# Substitutions in a nanobody against a Parachlamydiales monooxygenase

The target was antibiotic biosynthesis monooxygenase from Parachlamydiales: MFAVIYRGYVKTGCEAYYLECWTTVASYFVEECGALGSTLHKTDEGMWIAYSKWPDKATRDALWSSGKGEANAKLPLHVQEAINGLKLCLEEEKLLPEICMEVLEEIAPRRF

The starting nanobody, numbered sequentially rather than by an antibody scheme, was: EVQLVESGGGLVQAGGSLRLSCVASGISISGLPMAWYRQPPGNERDWVATIDGSTTFYADSVKGRFTVSRDNAKNTLYLQMNSLEPEDTATYYCWDLENDIWGQGTLVTVSS

Structure prediction before any mutation:
């Protein structure tokens, strides 16, 4: 099982638009692309952090073009446009690399 | 040079409707991500809606009441505002997200 952390700073005034775009993309990835869940966070210091789980890294990577951060042209147009919205809302000078991780153990509450 | 000019603001009673226009000159808005923002009196600018290609995104507070659209032949962005509430009182701005160009704004006042 693969997990990834994305980190960045959202431009002042773009927070609501960023959240709408993020929700569009994350929902599509979970519902249609095999993602195993996603959570978006904001730290006390103002950093925005997304945590996402996947069956493996290859499944996540198939959704992106060879250029980093560019949507696969086979994604629905509304998802590609939401990805563009994410890019426009981020402070480009403060971009941070993703953190790729192997999930070793997960403990979660039971939901019935 | 590039300019965005908003119009169509005014005084309207709660429950009423208005259509705002944003006429662009010096650039074509066809294919550009374009947004509406609003600044309530004494507050910060808030995102209202974005159109990118044919995909539209809305803040939760305006979903179902506001519609963003564009007419590429007239190089004009529109915001149709229905079921207006006093909380919609603000100066409305159009924004070219990619080029970071704002209009001067048009005032909408919604009376109770």
């Amino acid at each position: 099982m693969f997990a990834v952390i994305y980190r960045g700073y959202v431009k002042t005034g773009c927070e609501a638009y960023y959240l709408e775009c993020w929700t569009t993309v994350a929902s599509y990835f979970v519902e249609e692309c095999g993602a195993l869940g996603s959570t978006l966070h904001k730290t006390d210091e103002g950093m925005w952090i997304a945590y996402s789980k996947w069956p493996d890294k290859a499944t996540r990577d198939a959704l992106w073009s060879s250029g980093k951060g560019e949507a696969n042209a086979k994604l629905p147009l509304h998802v590609q446009e939401a990805i563009n919205g994410l890019k426009l809302c981020l402070e480009e000078e403060k971009l941070l690399p993703e953190i790729c991780m192997e999930v070793l153990e997960e403990i979660a509450p039971r939901r019935f | 040079e590039v300019q965005l000019v908003e119009s169509g603001g005014g005084l309207v009673q709660a429950g009423g409707s208005l259509r705002l226009s944003c006429v662009a000159s010096g650039i074509s808005i066809s294919g550009l991500p374009m947004a509406w923002y609003r600044q309530p009196p004494g507050n910060e600018r808030d995102w209202v809606a974005t159109i990118d290609g044919s995909t539209t995104f809305y803040a939760d507070s305006v979903k179902g009441r506001f519609t963003v659209s564009r007419d590429n032949a007239k190089n004009t962005l529109y915001l149709q505002m229905n079921s207006l509430e006093p909380e919609d009182t603000a100066t409305y701005y159009c924004w070219d997200l990619e080029n970071d160009i704002w209009g001067q704004g048009t005032l909408v006042t919604v009376s109770s």

Nothing here was measured experimentally; structures and binding effects alike were computational predictions.

## Round 1: Thr50→Tyr

The binder's Thr50, in CDR2, rested against target Tyr17. What happened to predicted binding with tyrosine there was that it fell sharply. No reliable pose emerged, perhaps because a large ring could not fit where threonine had sat.

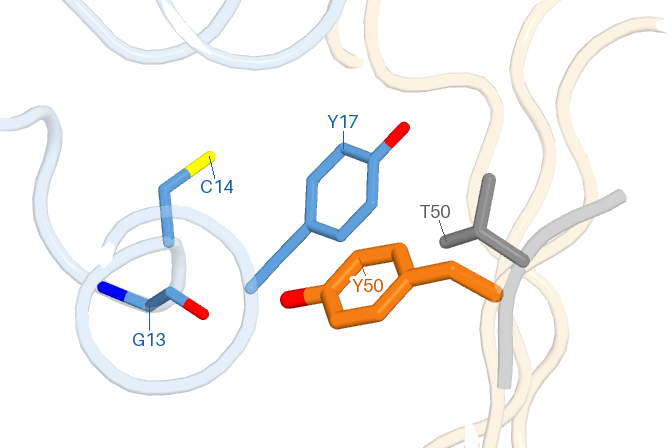
Thr50→Tyr, with the old side chain gray, the new one orange, and target Gly13, Cys14 and Tyr17 blue. Each close-up shows one of several predicted models, with close polar atoms joined by dashes; the text counts only contacts that most of the models share.

## Round 2: Pro33→Thr and Ser54→Arg

In the binder, Pro33 of CDR1 lay against target Leu88, while Ser54 of CDR2 grazed target Leu77 and Glu81. In the calculations, this pair was predicted to weaken binding. The placement became uncertain. Threonine may have been too polar beside leucine, or arginine too bulky, but neither was tested alone.

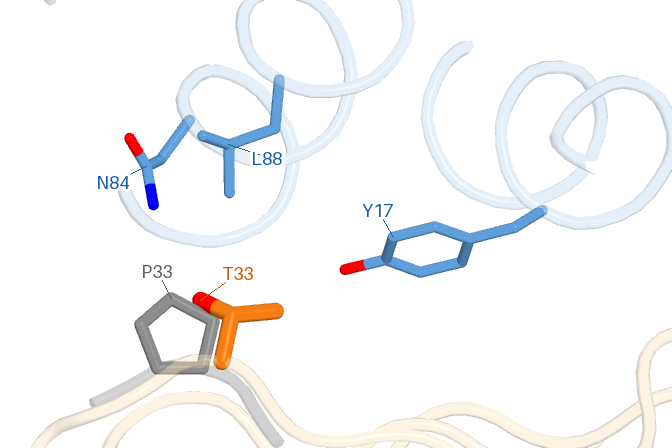
Pro33→Thr with target Tyr17, Asn84 and Leu88.

## Round 3: Ser54→His and Trp95→Ser

The lightly engaged Ser54 changed alongside CDR3's Trp95, which leaned on target Cys14. Against the running best, still the starting design, predicted binding came out better, and both substitutions were kept. His54 only brushed target Glu81, Ser95 made no lasting contact, and the binder's Tyr37 lost its packing against target Gly13. These contacts did not explain the gain.

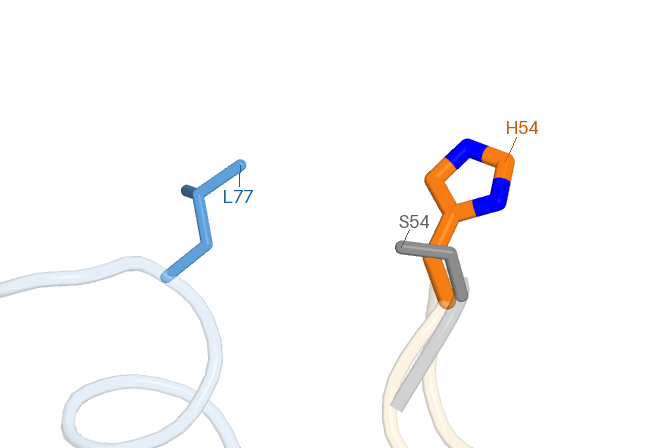
Ser54→His with target Leu77.

## Round 4: Pro33→Arg and Phe57→Ser

The binder's Pro33 met target Leu88, and its Phe57, in CDR2, nestled among target Tyr17, Glu20, Cys21 and Ala82. A quick look at the prediction suggested that the pair hurt binding badly. The complex could not be modelled with confidence. Losing the ring probably uncovered a largely nonpolar patch, though arginine may have added to the cost.

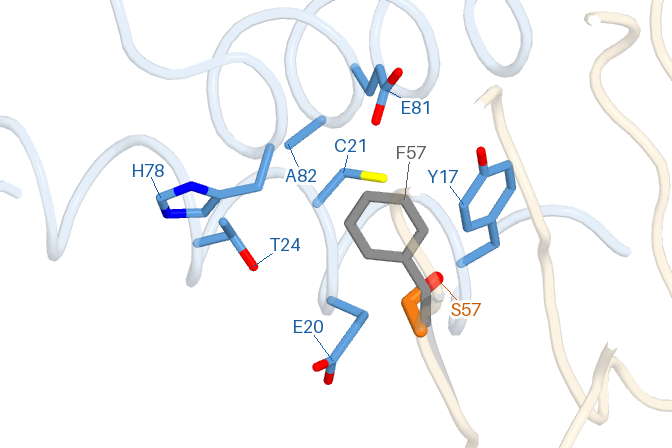
Phe57→Ser laid onto the earlier design's pose, with target Tyr17, Glu20, Cys21 and Ala82.

## Round 5: Phe57→Asn

This time the binder's Phe57, seated against those same helical residues, changed alone. Asparagine rendered the nanobody a much weaker binder in the prediction, with no dependable pose. A small polar amide presumably could not replace the ring's broad hydrophobic surface.

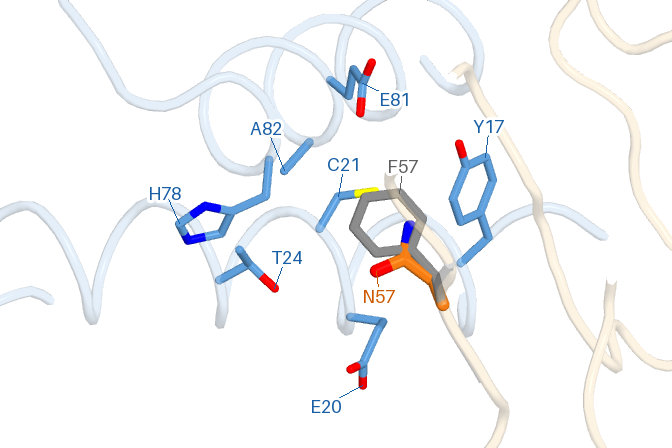
Phe57→Asn superimposed on the earlier pose, with target Tyr17, Glu20, Cys21 and Ala82.

## Round 6: Pro33→Val and Asp100→Glu

The binder's Pro33 touched target Leu88, whereas Asp100 in CDR3 had no consistent partner. With these substitutions, predicted binding improved, and both entered the running best. Val33 preserved the contact with Leu88, and Glu100 formed a salt bridge to Lys11 in a target loop. Glutamate's extra methylene plausibly supplied the reach while valine kept a nonpolar contact, but their contributions were not separated.

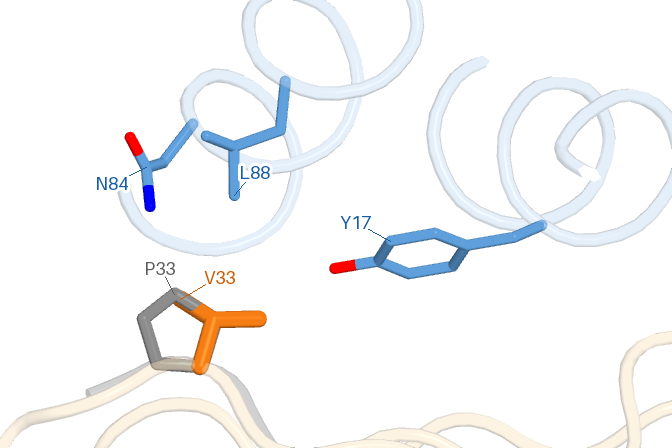
Pro33→Val with target Tyr17, Asn84 and Leu88.

## Round 7: Leu97→Glu and Glu98→Asp

In CDR3, Leu97 pressed against target Tyr17 and Glu98 against target Leu88. What the pair did to computed binding was to drive it far down, leaving no trustworthy pose. Burying a charge beside the tyrosine could have been costly, and the shorter aspartate may have fallen short of Leu88.

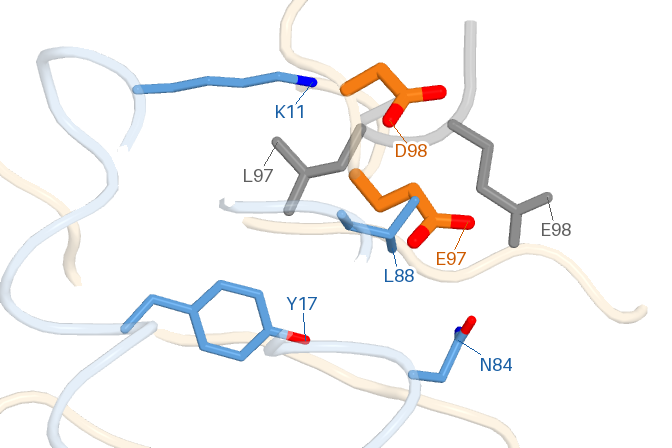
Leu97→Glu and Glu98→Asp laid onto the earlier pose, with target Lys11, Tyr17, Asn84 and Leu88.

## Round 8: Thr50→Ile and Tyr58→Glu

Within CDR2, Thr50 contacted target Tyr17 and Tyr58 skimmed target Glu20. The calculations predicted that these substitutions would greatly weaken binding. New contacts could not be assigned. Isoleucine might have crowded Tyr17, or the added carboxylate might have repelled Glu20.

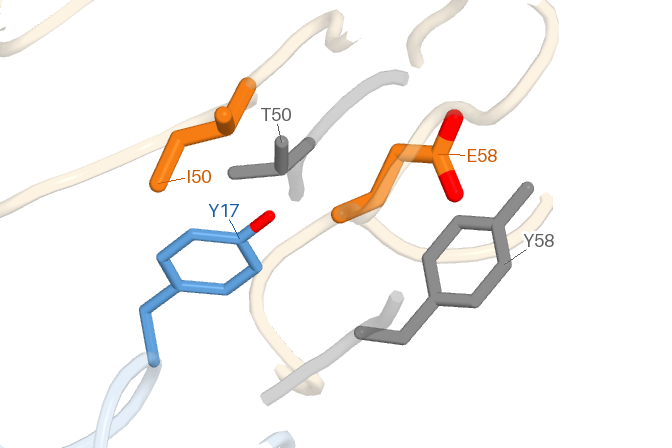
Thr50→Ile and Tyr58→Glu with target Tyr17.

## Round 9: Thr50→Leu and Gly53→Tyr

The binder's Thr50, against target Tyr17, now changed with Gly53 of CDR2, which scarcely reached target Glu81. Compared with the running best, predicted binding was far worse. No convincing arrangement was found, and added bulk at either position could have been responsible.

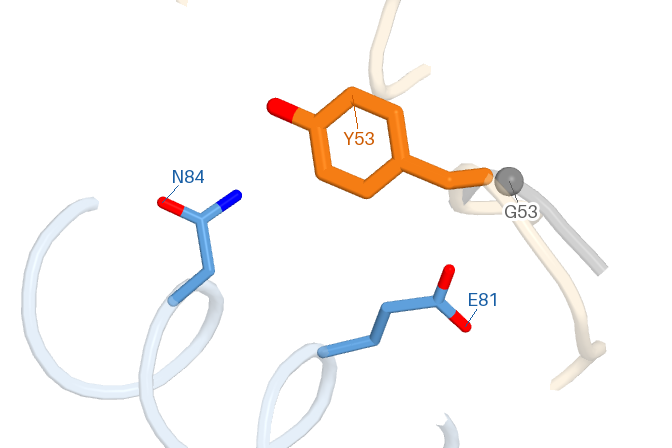
Gly53→Tyr superimposed on the earlier pose, with target Glu81 and Asn84.

## Round 10: His54→Tyr and Thr55→Tyr

The binder's His54 made a backbone hydrogen bond to target Glu81. Its neighbour Thr55 sat against target His78 and Glu81, bonding to the latter through both backbone and side chain. At a glance, the two tyrosines appeared to damage modelled binding severely. The pose was unresolved, possibly because a long aromatic residue could not reproduce threonine's short-range hydrogen bonding.

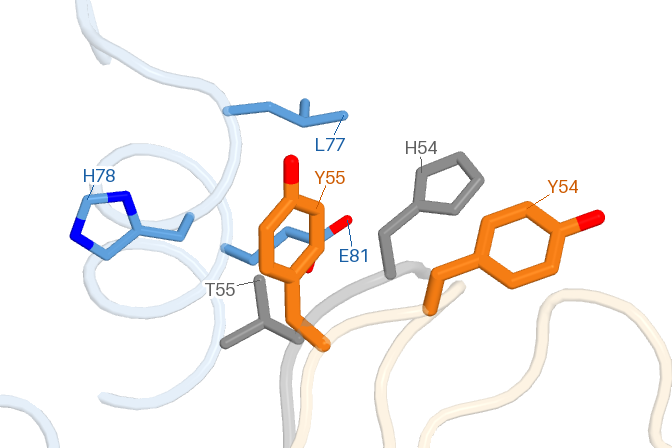
His54→Tyr and Thr55→Tyr with target Leu77, His78 and Glu81.

## Round 11: Leu97→Ser and Glu98→Asp

The binder's Leu97 and Glu98, partners of target Tyr17 and Leu88 respectively, were replaced again. This pair rendered the nanobody far poorer at binding in the model, and its position was uncertain. Lost packing could account for both this result and round 7, although the shared Asp98 prevented blaming position 97 alone.

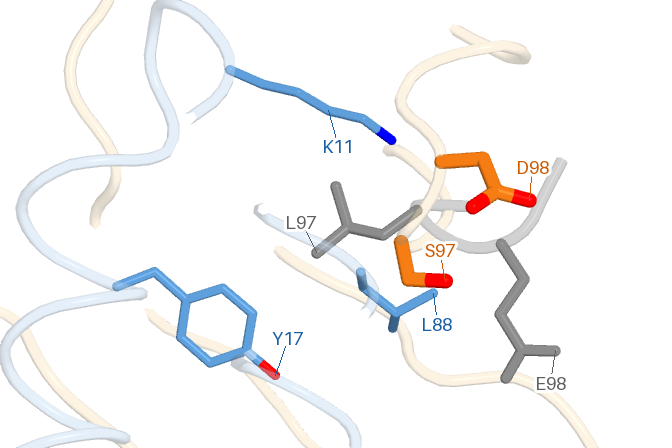
Leu97→Ser and Glu98→Asp laid onto the earlier pose, with target Lys11, Tyr17 and Leu88.

## Round 12: Gly53→Ser and Thr55→Gly

The binder's Gly53 lay just within reach of target Glu81, which Thr55 gripped while also touching target His78. With these substitutions, predicted binding weakened drastically, and no clear pose remained. Glycine removed threonine's hydroxyl and methyl groups and may have loosened the loop; serine's share was unknown.

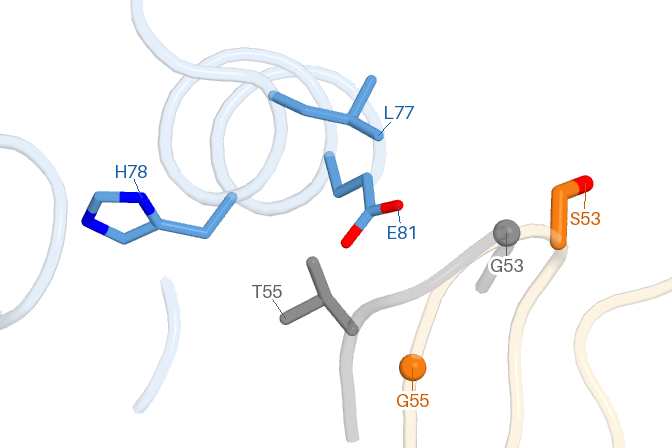
Gly53→Ser and Thr55→Gly with target Leu77, His78 and Glu81.

## Round 13: Phe57→Ser

Serine alone now replaced the binder's ring over target Tyr17, Glu20, Cys21 and Ala82. What followed was a steep drop in expected binding, without a reliable pose. This substitution therefore needed no help from round 4's arginine, which supported lost hydrophobic packing as the cause.

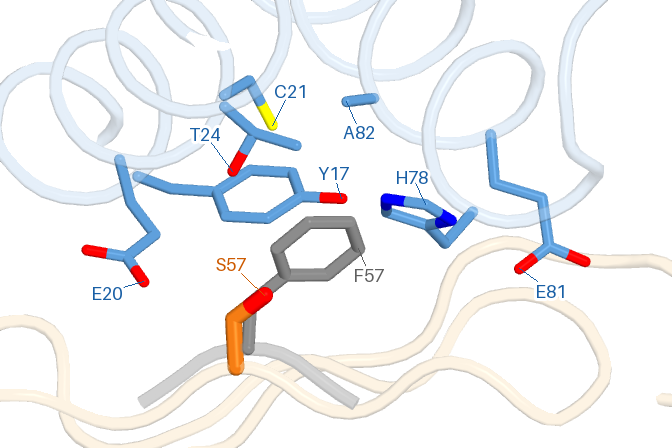
Phe57→Ser with target Tyr17, Glu20, Cys21 and Ala82.

## Round 14: Val33→Ile and Phe57→Lys

The binder's Val33 abutted target Leu88, and Phe57 still covered the patch around target Cys21. Computationally, the pair was expected to weaken binding greatly. No contacts could be trusted. Lysine might in principle have paired with target Glu20, but a flexible, charged chain was probably a poor replacement for the ring. Isoleucine's effect was not isolated.

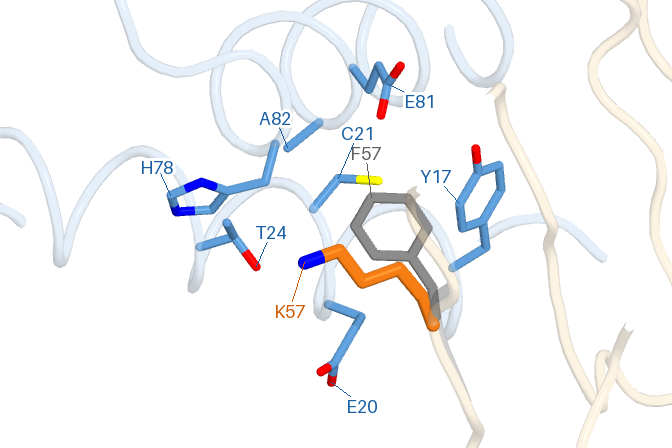
Phe57→Lys superimposed on the earlier pose, with target Tyr17, Glu20, Cys21 and Ala82.

## Round 15: Gly53→Glu

The binder's Gly53 had only a glancing contact with target Glu81. Set against the running best, the glutamate variant was predicted to bind far better, and it was carried forward. Glu53 sat near the like-charged Glu81, which would ordinarily be unfavorable. However, the binder's His54 gained packing and an additional hydrogen bond with Glu81. Replacing glycine may have steadied the loop and positioned the histidine, making the benefit indirect.

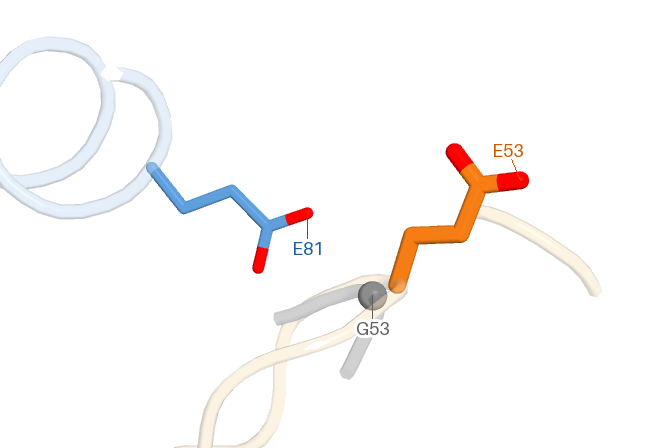
Gly53→Glu with target Glu81.

## Round 16: His54→Tyr

The binder's His54 now lay against target Leu77 and Glu81, with backbone and side-chain hydrogen bonds to the latter. With tyrosine, predicted binding held about steady, and the running best kept histidine. Tyr54 retained the packing and backbone bond, so the side-chain bond seemed dispensable or compensated. That tolerance also pointed toward Thr55→Tyr as the problem in round 10, although position 53 had since changed.

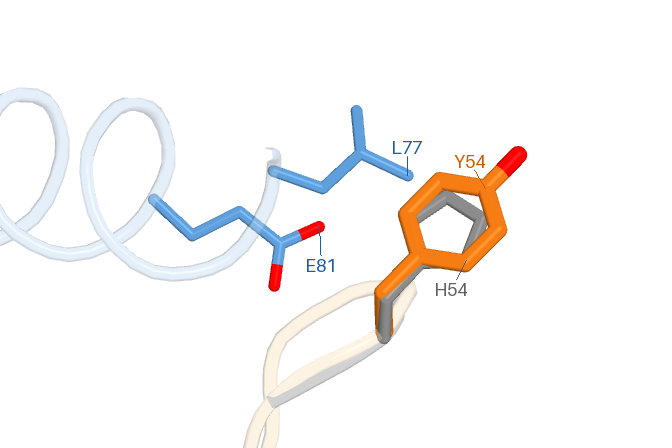
His54→Tyr with target Leu77 and Glu81.

## The overall best and what this target wants

The best design came from round 15 and carried Pro33→Val, Gly53→Glu, Ser54→His, Trp95→Ser and Asp100→Glu. It had a confidently modelled interface and was predicted to bind far better than the start.

Its sequence was: EVQLVESGGGLVQAGGSLRLSCVASGISISGLVMAWYRQPPGNERDWVATIDEHTTFYADSVKGRFTVSRDNAKNTLYLQMNSLEPEDTATYYCSDLENEIWGQGTLVTVSS

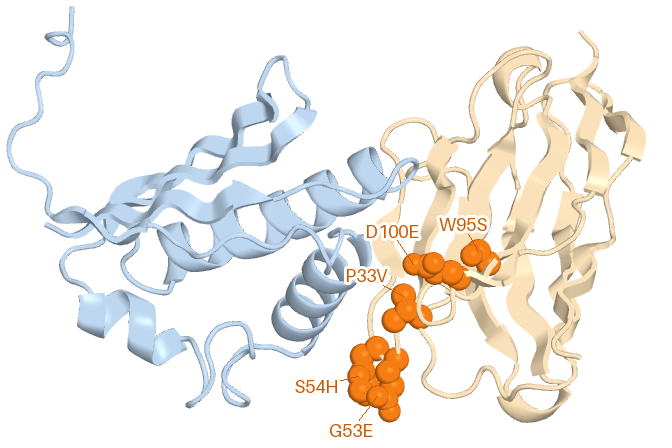
The whole final complex, with the target pale blue, the binder pale orange and side chains differing from the start as orange spheres.

The predictions favored a binder that covered the helical surface around target Tyr17 with aromatic Phe57, small Thr50 and nonpolar Leu97. Target Glu81 was best served by a loop with Glu53, histidine or tyrosine at 54, and hydrogen-bonding Thr55. Binder Val33 and Glu98 supplied packing against target Leu88, and Glu100 reached target Lys11. The binder's Tyr37, Trp47, Asp52 and Lys63 also made contacts but were never varied, whereas Trp95 appeared expendable.

The clearest things to avoid, on these predictions, were a small polar residue at binder position 57 and tyrosine at 50. Paired substitutions argued more tentatively against lysine at 57, larger aliphatic residues at 50, replacing Thr55, and making position 97 polar while shortening Glu98.